Minibinder design against a thioesterase domain-containing protein from Actinomycetes

Target sequence: MSTDAGELRDLLESGALSAGLGETMGIEITEATAERVVGRMPVEGNRQPFGLLHGGASCVLAESLGSIGSSIHAHGFDRIAVGIEINATHHRSAVEGHVTGVATPVHLGRTLSTWEIVITDDQGRKVCTSRLTCMLRDKPNGASQGT

Starting binder sequence: GHYHHKNGDYDLEIELKPNGLIIVFLVVKNPSEETMKKILEEVRKVVKELARKAEDKSALRLLLVLYGLSDEQTDQVKAVATEAIEEVKAEQ

Predicted complex (target, then binder):
């Protein structure tokens, strides 16, 4: 197993992001490590029927950030991460601008990777808190990161 | 635009996408302060060089994909890369 820049590129490009959905929703990842993942998402384009940021959109942002962190962590063990549970609590409406999510680890194991995601508005106020649990699994036969 | 430098101490890859996204991929293991200084100087220089090649500099954005750094070291990389991009934007 090798950890190099090409392998991080492959992780990002192989769908650690929800490429189609994330692009549609305007999700931009700005930082990705095994200990912190940061991204943001516009309210515009992600509104619920009454004009506020859709709570489900916050869940997609949280899933994206935690999955990336889990994938980078799993790569250190030559494994992949598969999301098995997400929960979210919505504390505050976001009405315009962007929200920023910061994912940090709760537990980084060889079998489970659990991340907490805090989503804030442009003024730093909490919009959503979430927890994502991923299971680490051996890579499928014939799917190799760098061999 | 693409840059790749790998040695025994670190592996650094920096790419400019057509849409203005600059991605910094960095893998390092417990870098010394000397190694960090070299990395920061290299990141600043290369990000600036790549940013100057961008077709629409107002669209420049940054993604950091880092492995093996502390939070403080991650913030240092972010700071130098951000400063490099802002300097190029100011040249317009």
């Amino acid at each position: 197993m090798s950890t190099d820049a090409g392998e991080l590129r492959d992780l990002l490009e192989s769908g650690a992001l929800s490429a189609g959905l994330g692009e549609t929703m305007g999700i931009e990842i700005t930082e990705a490590t095994a200990e912190r993942v940061v991204g943001r998402m516009p309210v515009e384009g992600n509104r619920q029927p009454f004009g506020l940021l859709h709570g489900g959109a916050s869940c997609v942002l949280a899933e994206s950030l935690g999955s990336i962190g889990s994938s980078i962590h799993a790569h250190g063990f030559d494994r992949i991460a598969v999301g098995i549970e997400i929960n979210a609590t919505h504390h505050r409406s976001a009405v315009e601008g962007h929200v920023t999510g910061v994912a940090t680890p709760v537990h980084l194991g060889r079998t489970l990777s659990t991340w907490e995601i805090v989503i804030t508005d442009d003024q730093g106020r909490k919009v959503c808190t979430s927890r994502l649990t991923c299971m680490l699994r051996d890579k499928p036969n014939g799917a190799s990161q760098g061999t | 635009g693409h840059y790749h430098h790998k040695n025994g101490d670190y592996d650094l890859e920096i790419e400019l996408k057509p849409n203005g996204l600059i991605i910094v991929f960095l893998v390092v293991k417990n870098p010394s302060e000397e190694t960090m200084k070299k990395i920061l100087e290299e990141v600043r220089k290369v990000v600036k060089e790549l940013a100057r090649k961008a077709e629409d500099k107002s669209a420049l954005r940054l993604l950091l994909v880092l492995y093996g750094l502390s939070d403080e070291q991650t913030d240092q990389v972010k700071a130098v890369a951000t400063e490099a991009i802002e300097e190029v934007k100011a040249e317009q």

All structures and binding effects here were predicted by computer, and none was measured in a laboratory.

1. With isoleucine in place of Val65 and asparagine in place of Lys78, the binder's predicted affinity fell sharply. Val65, on strand 4, had rested against target Leu8, while Lys78, on helix 2, only grazed target Glu31. The mutant could not be placed reliably on the target, and neither mutation could be blamed alone. The starting sequence remained the working design.

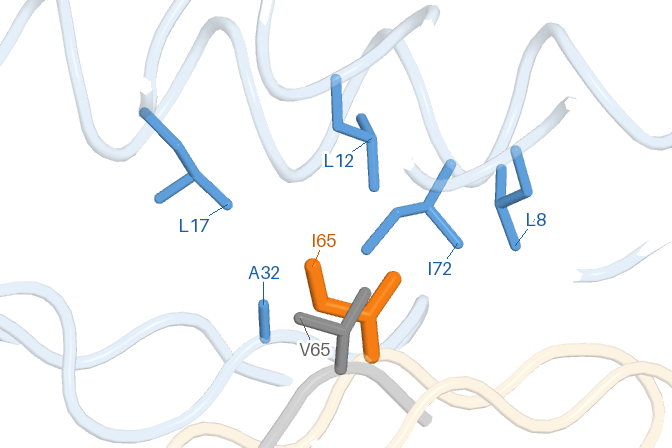
Isoleucine in place of Val65 near target Leu8, Leu12 and Ala32, with the old side chain gray, the new one orange and target residues blue. Dashes in these pictures mark polar contacts in a single prediction; the description keeps to bonds found in a majority of the models.

2. Glycine in place of Val65 rendered the binder far less potent in the predictions. Again no dependable bound structure emerged. Glycine offers nothing to cover target Leu8 and tends to destabilize strands, so either effect may have contributed.

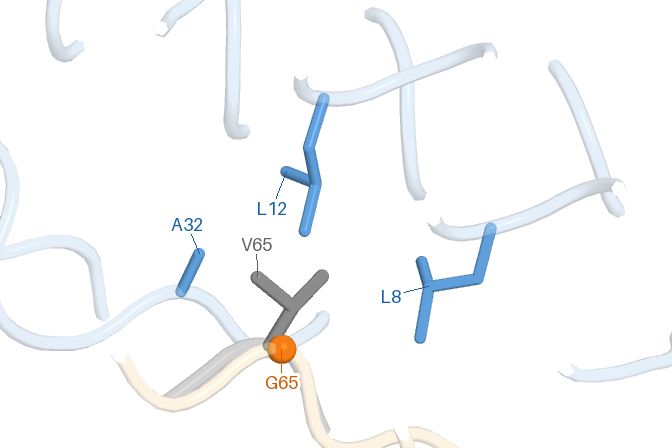
Glycine in place of Val65, near target Leu8, Leu12 and Ala32.

3. Modelling alanine in place of Leu66 suggested much better binding, and this mutant became the working design. The strand 4 residue kept its backbone hydrogen bond with target Ala32 but gave up contact with target Thr33. Binder Asp71 gained a backbone hydrogen bond to target Arg36, while binder Glu15 lost its salt bridge to target Arg9. The smaller side chain may have let the binder settle more comfortably against the target.

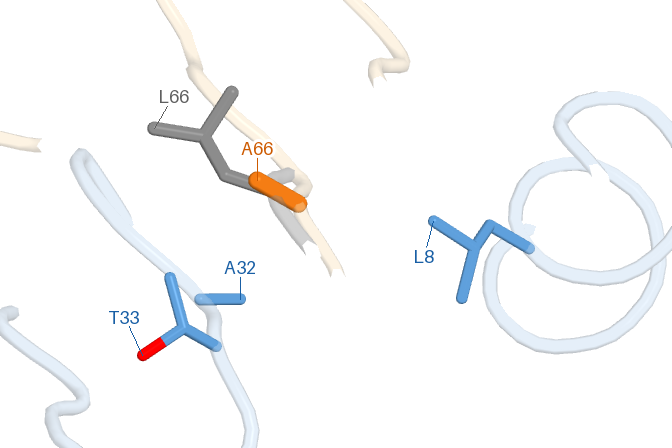
Alanine in place of Leu66, near target Leu8, Ala32 and Thr33.

4. The mutant with glutamine in place of Leu63 was predicted to be much the weaker binder. On strand 4, leucine had lain across target Ile29, Thr30 and Glu31. Glutamine instead hydrogen-bonded to the backbone of target Ile29, and binder Asp71 lost its hydrogen bond to target Arg36. The new polar bond apparently could not repay the lost nonpolar packing.

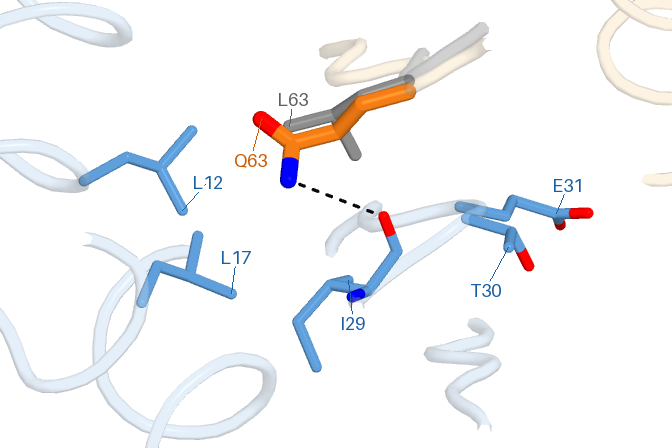
Glutamine in place of Leu63, near target Ile29, Thr30 and Glu31.

5. With arginine in place of Lys6, predicted affinity held steady. Both positive side chains reached from strand 1 to form a salt bridge with target Asp4. Arginine's added packing there brought no evident benefit, and lysine stayed.

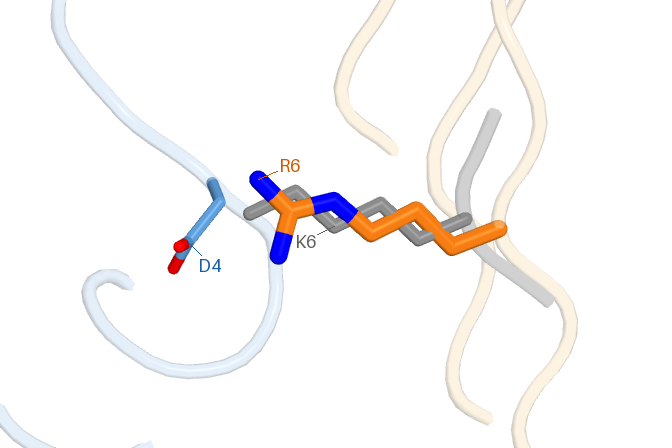
Arginine in place of Lys6, beside target Asp4.

6. Asparagine in place of Val27 made the computed binding far weaker. Valine, on strand 3, had nestled against target Thr3, Asp4 and Leu8, whereas the mutant had no trustworthy placement. A polar amide probably suited the surface around that leucine poorly, and asparagine also favors strands less than valine does.

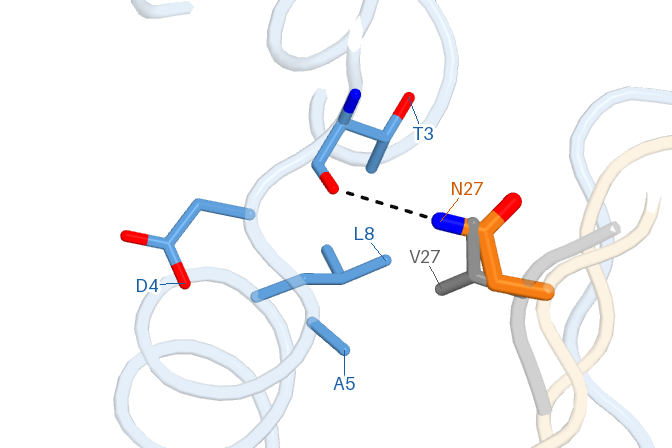
Asparagine in place of Val27, near target Thr3, Asp4, Ala5 and Leu8.

7. Calculations on asparagine in place of Asp71 suggested better binding, and the mutation joined the working design. Aspartate, on helix 2, had held a negative charge near target Glu35. Asparagine still leaned on target Arg36, though without the backbone hydrogen bond, and binder Tyr67 left target Thr3. Relief of charge repulsion plausibly outweighed those losses.

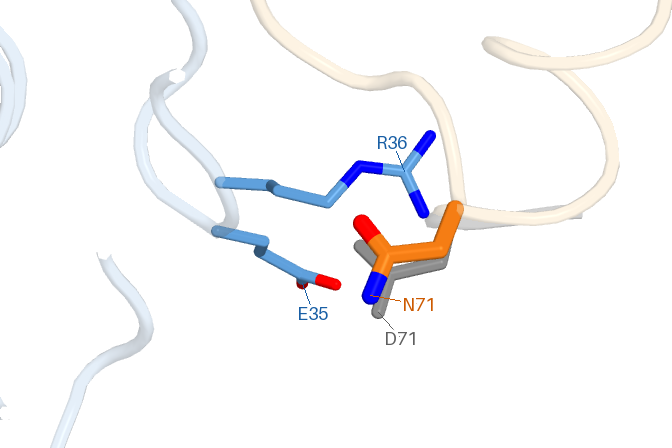
Asparagine in place of Asp71, near target Glu35 and Arg36.

8. The mutant with tyrosine in place of Lys6 was predicted to bind neither more strongly nor more weakly, and was not kept. The salt bridge to target Asp4 vanished, and tyrosine found no lasting partner. That bridge therefore seemed dispensable, although a new contact between binder Val65 and target Leu12 could have compensated.

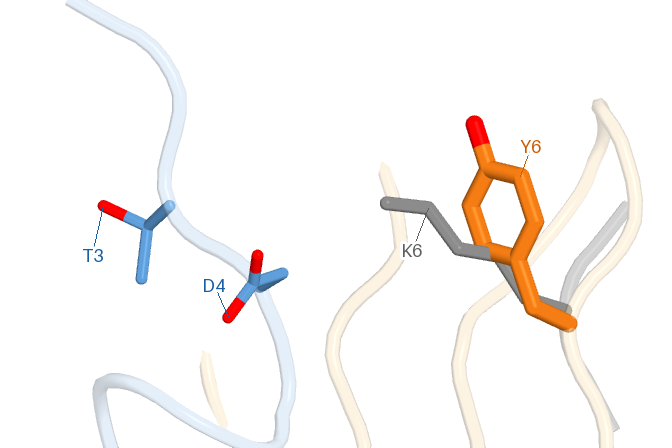
Tyrosine in place of Lys6, near target Thr3 and Asp4.

9. With leucine in place of Asp11, expected affinity dropped steeply. Despite lying near the negative target Asp4, this strand 2 aspartate had hydrogen-bonded to the backbone of target Ala5. Leucine made no stable contact, and binder Lys6, Phe25 and Val27 also lost interactions. Backbone amides at the start of a helix welcome an acceptor, so aspartate probably anchored this region.

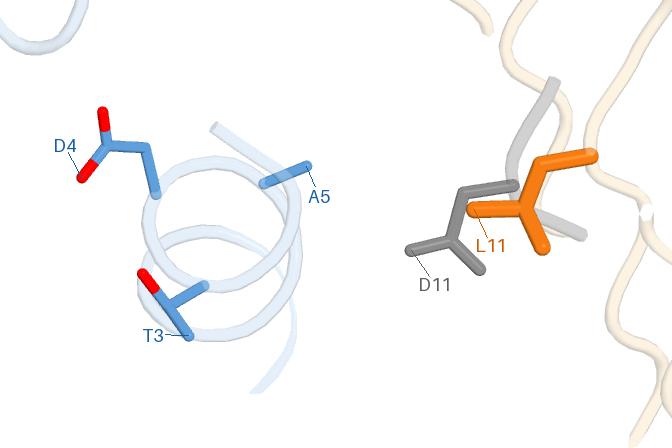
Leucine in place of Asp11, near target Thr3, Asp4 and Ala5.

10. Arginine in place of Lys6, together with tyrosine in place of Asp75, rendered the modelled binder less potent. Arginine preserved the bridge to target Asp4. On helix 2, however, position 75 lost its salt bridge to target Arg36, and binder Asn71 lost touch with the same residue. Since arginine alone had been neutral earlier, tyrosine was the likelier cause.

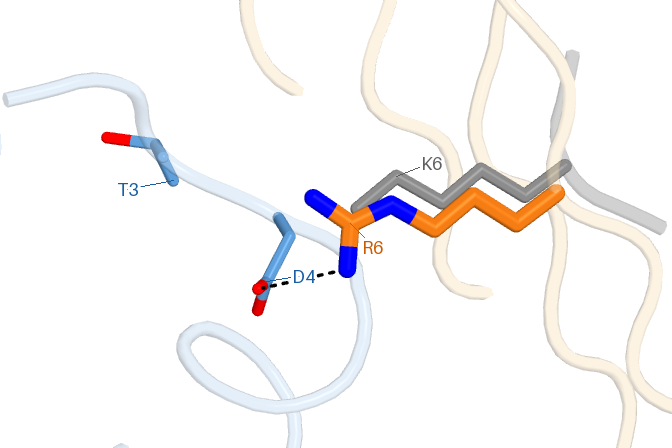
Arginine in place of Lys6, near target Thr3 and Asp4.

11. Modelling leucine in place of Tyr67 with glycine in place of Asp75 suggested unchanged binding, so neither was adopted. Tyrosine, on strand 4, had touched target Met1, Leu8, Ala34 and Ile72, while leucine met target Thr3 and Leu8. Glycine abandoned the bridge to target Arg36 but also removed a negative charge near target Glu31. New contacts from binder Leu63 and Val65 to target Leu17 and Leu12 may have balanced the losses.

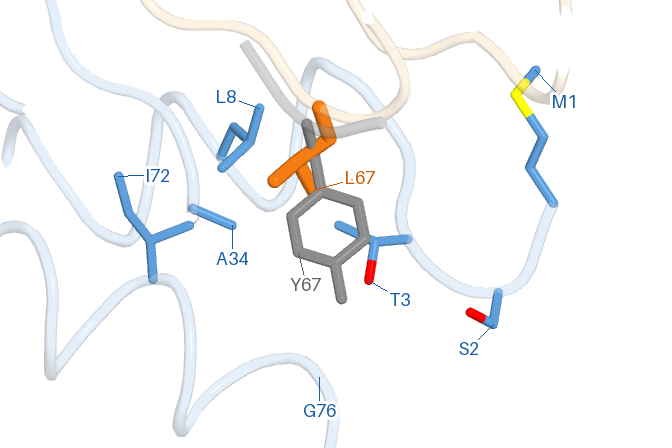
Leucine in place of Tyr67, near target Met1, Thr3, Leu8, Ala34 and Ile72.

12. The mutant with lysine in place of Arg61 roughly matched the working design in predicted strength, and arginine stayed. Either residue formed a salt bridge from strand 4 to target Glu28, suggesting that the exact shape of the positive side chain mattered little.

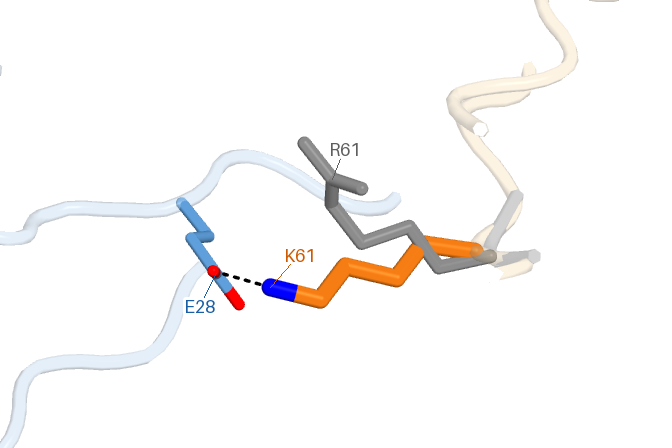
Lysine in place of Arg61, beside target Glu28.

13. With proline in place of Asn71, computed affinity stayed level, and asparagine was retained. Proline only brushed target Glu35 and Arg36, whereas asparagine had rested on the latter. This supported the inference that shedding the negative charge mattered more here than any particular contact.

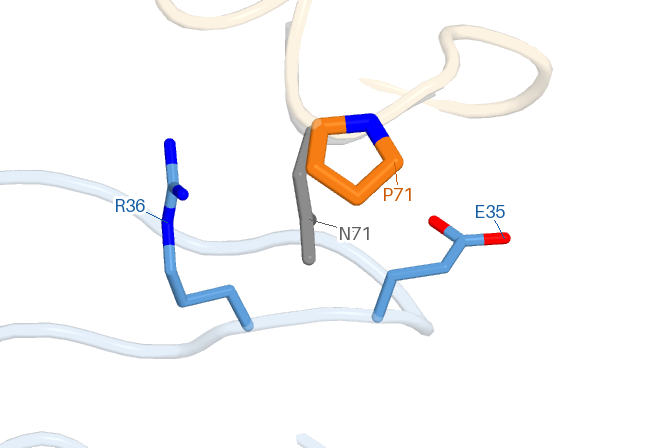
Proline in place of Asn71, near target Glu35 and Arg36.

14. Asparagine in place of Leu62 left predicted potency about the same and was not carried forward. Both residues merely skimmed target Thr30 from strand 4, which may explain why a polar amide was tolerated here but not at neighboring position 63. Binder Lys78 traded its bridge to target Glu31 for a hydrogen bond to the backbone of target Thr30.

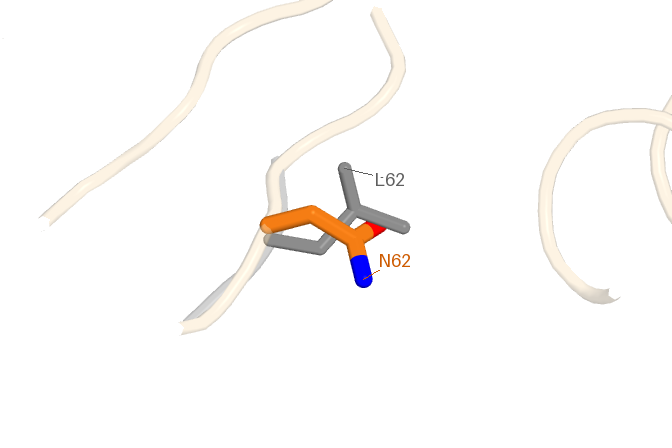
Asparagine in place of Leu62, with no target residue close enough to show.

15. Calculations on leucine in place of Glu13 with tyrosine in place of Phe25 suggested better binding, and both entered the working design. On strand 2, leucine exchanged a salt bridge with target Arg9 for packing against target Ala5 and Arg9. On strand 3, tyrosine kept the ring's contacts with target Leu8 and Arg9 but released target Ala5 and Leu12, which binder Val27 and Val65 respectively picked up. A better nonpolar fit along the target helix was plausible, but neither mutation was tested alone.

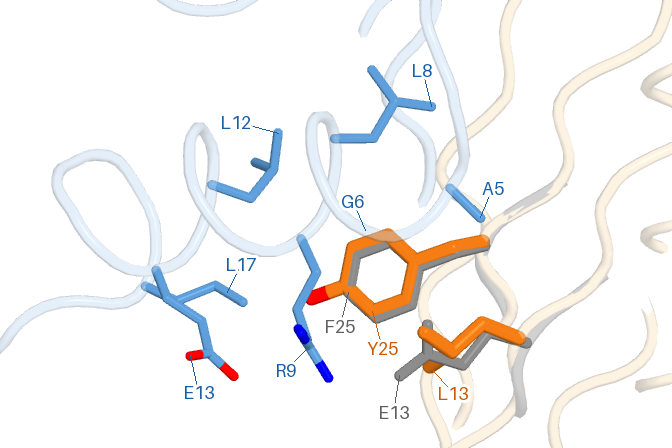
Leucine in place of Glu13 and tyrosine in place of Phe25, near target Ala5, Leu8, Arg9 and Leu12.

16. The mutant with serine in place of Leu64 and methionine in place of Ala66 was a far weaker binder by prediction. The backbone hydrogen bonds to target Thr30 and Ala32 survived, and contact with target Leu12 simply passed from binder Val65 to Tyr25, so the contacts explained little. Renewed bulk at position 66 or a less stable strand 4 might have been responsible.

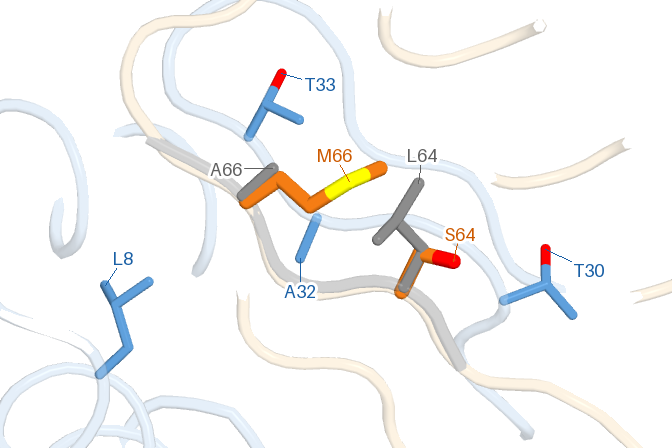
Serine in place of Leu64 and methionine in place of Ala66, near target Thr30, Ala32 and Thr33.

17. With isoleucine in place of Leu64, expected affinity held steady, and leucine stayed. This position bonded to target Thr30 and Ala32 through its backbone, a pairing that a similar nonpolar side chain apparently supported equally well.

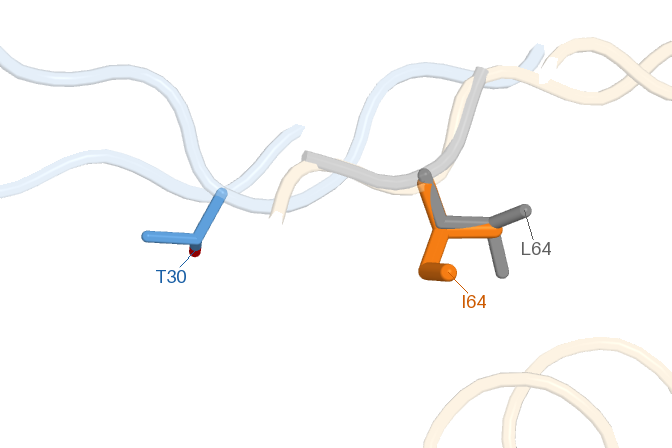
Isoleucine in place of Leu64, beside target Thr30.

18. Glutamate in place of Asp11, combined with arginine in place of Tyr25, rendered the binder far less potent in the calculations. Glutamate kept the hydrogen bond to target Ala5, although binder Lys6 lost its bridge to target Asp4. Arginine gained a salt bridge to target Glu13, but left target Leu8 and brought positive charge beside target Arg9. Lost packing and repulsion were likely causes, though the longer acid could also have contributed.

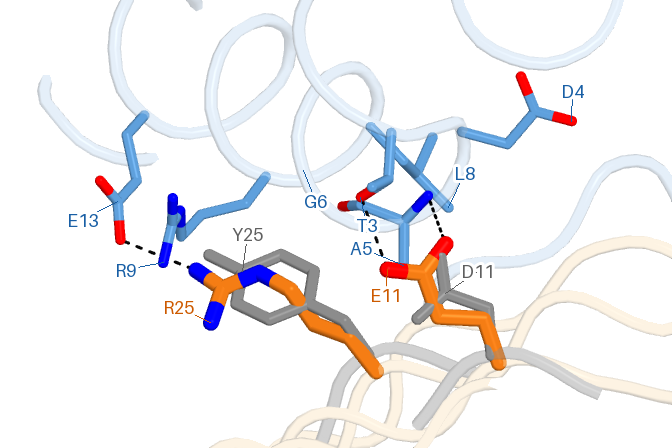
Glutamate in place of Asp11 and arginine in place of Tyr25, near target Ala5, Leu8, Arg9 and Glu13.

19. Modelling lysine in place of Glu55 suggested unchanged binding, and glutamate was kept. Neither side chain made lasting contact with the target from this binder loop, which presumably made the charge reversal harmless.

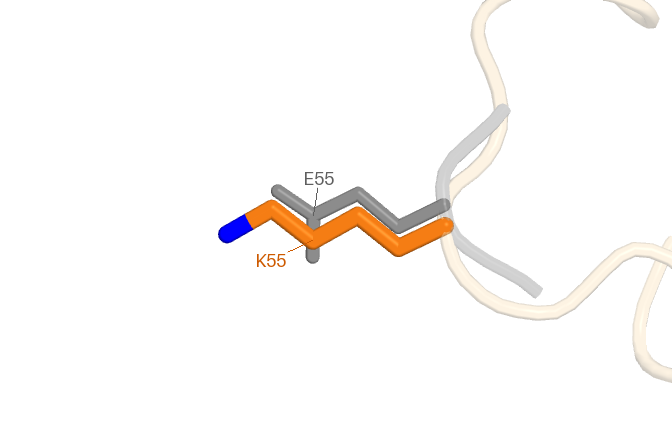
Lysine in place of Glu55, with no target residue near enough to draw.

The best design overall carried leucine in place of Glu13, tyrosine in place of Phe25, alanine in place of Leu66 and asparagine in place of Asp71. It was predicted to bind far better than the starting sequence, with a confidently modelled interface.

Final binder sequence: GHYHHKNGDYDLLIELKPNGLIIVYLVVKNPSEETMKKILEEVRKVVKELARKAEDKSALRLLLVAYGLSNEQTDQVKAVATEAIEEVKAEQ

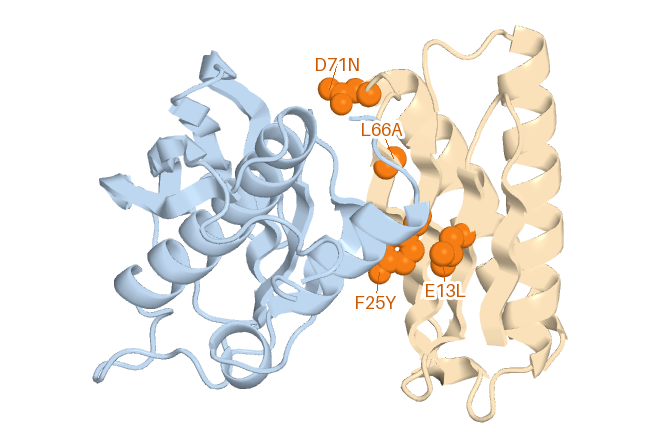
The final complex, with the target pale blue, the binder pale orange and side chains that differ from the start as orange spheres.

Along the target strand, the predictions favored backbone pairing from binder positions 64 and 66 to target Thr30 and Ala32, with nonpolar side chains at binder positions 63 to 65 and a small alanine at 66. Against the target helix bearing Ala5, Leu8 and Arg9, they favored binder Val27, the combination of Leu13 and Tyr25, and a hydrogen-bond acceptor such as aspartate at position 11. Binder position 71 did best uncharged near target Glu35, while positions 6, 55, 61 and 62 tolerated the mutations tried.

The predictions argued against polar amides at binder positions 27 and 63, glycine at 65, leucine at 11 and bulk at 66. Less certainly, because they were tested only alongside other mutations, they disfavored arginine at 25, serine at 64, isoleucine at 65 and tyrosine at 75. Overall, they favored preserving nonpolar packing and bonds to the target backbone over keeping every salt bridge.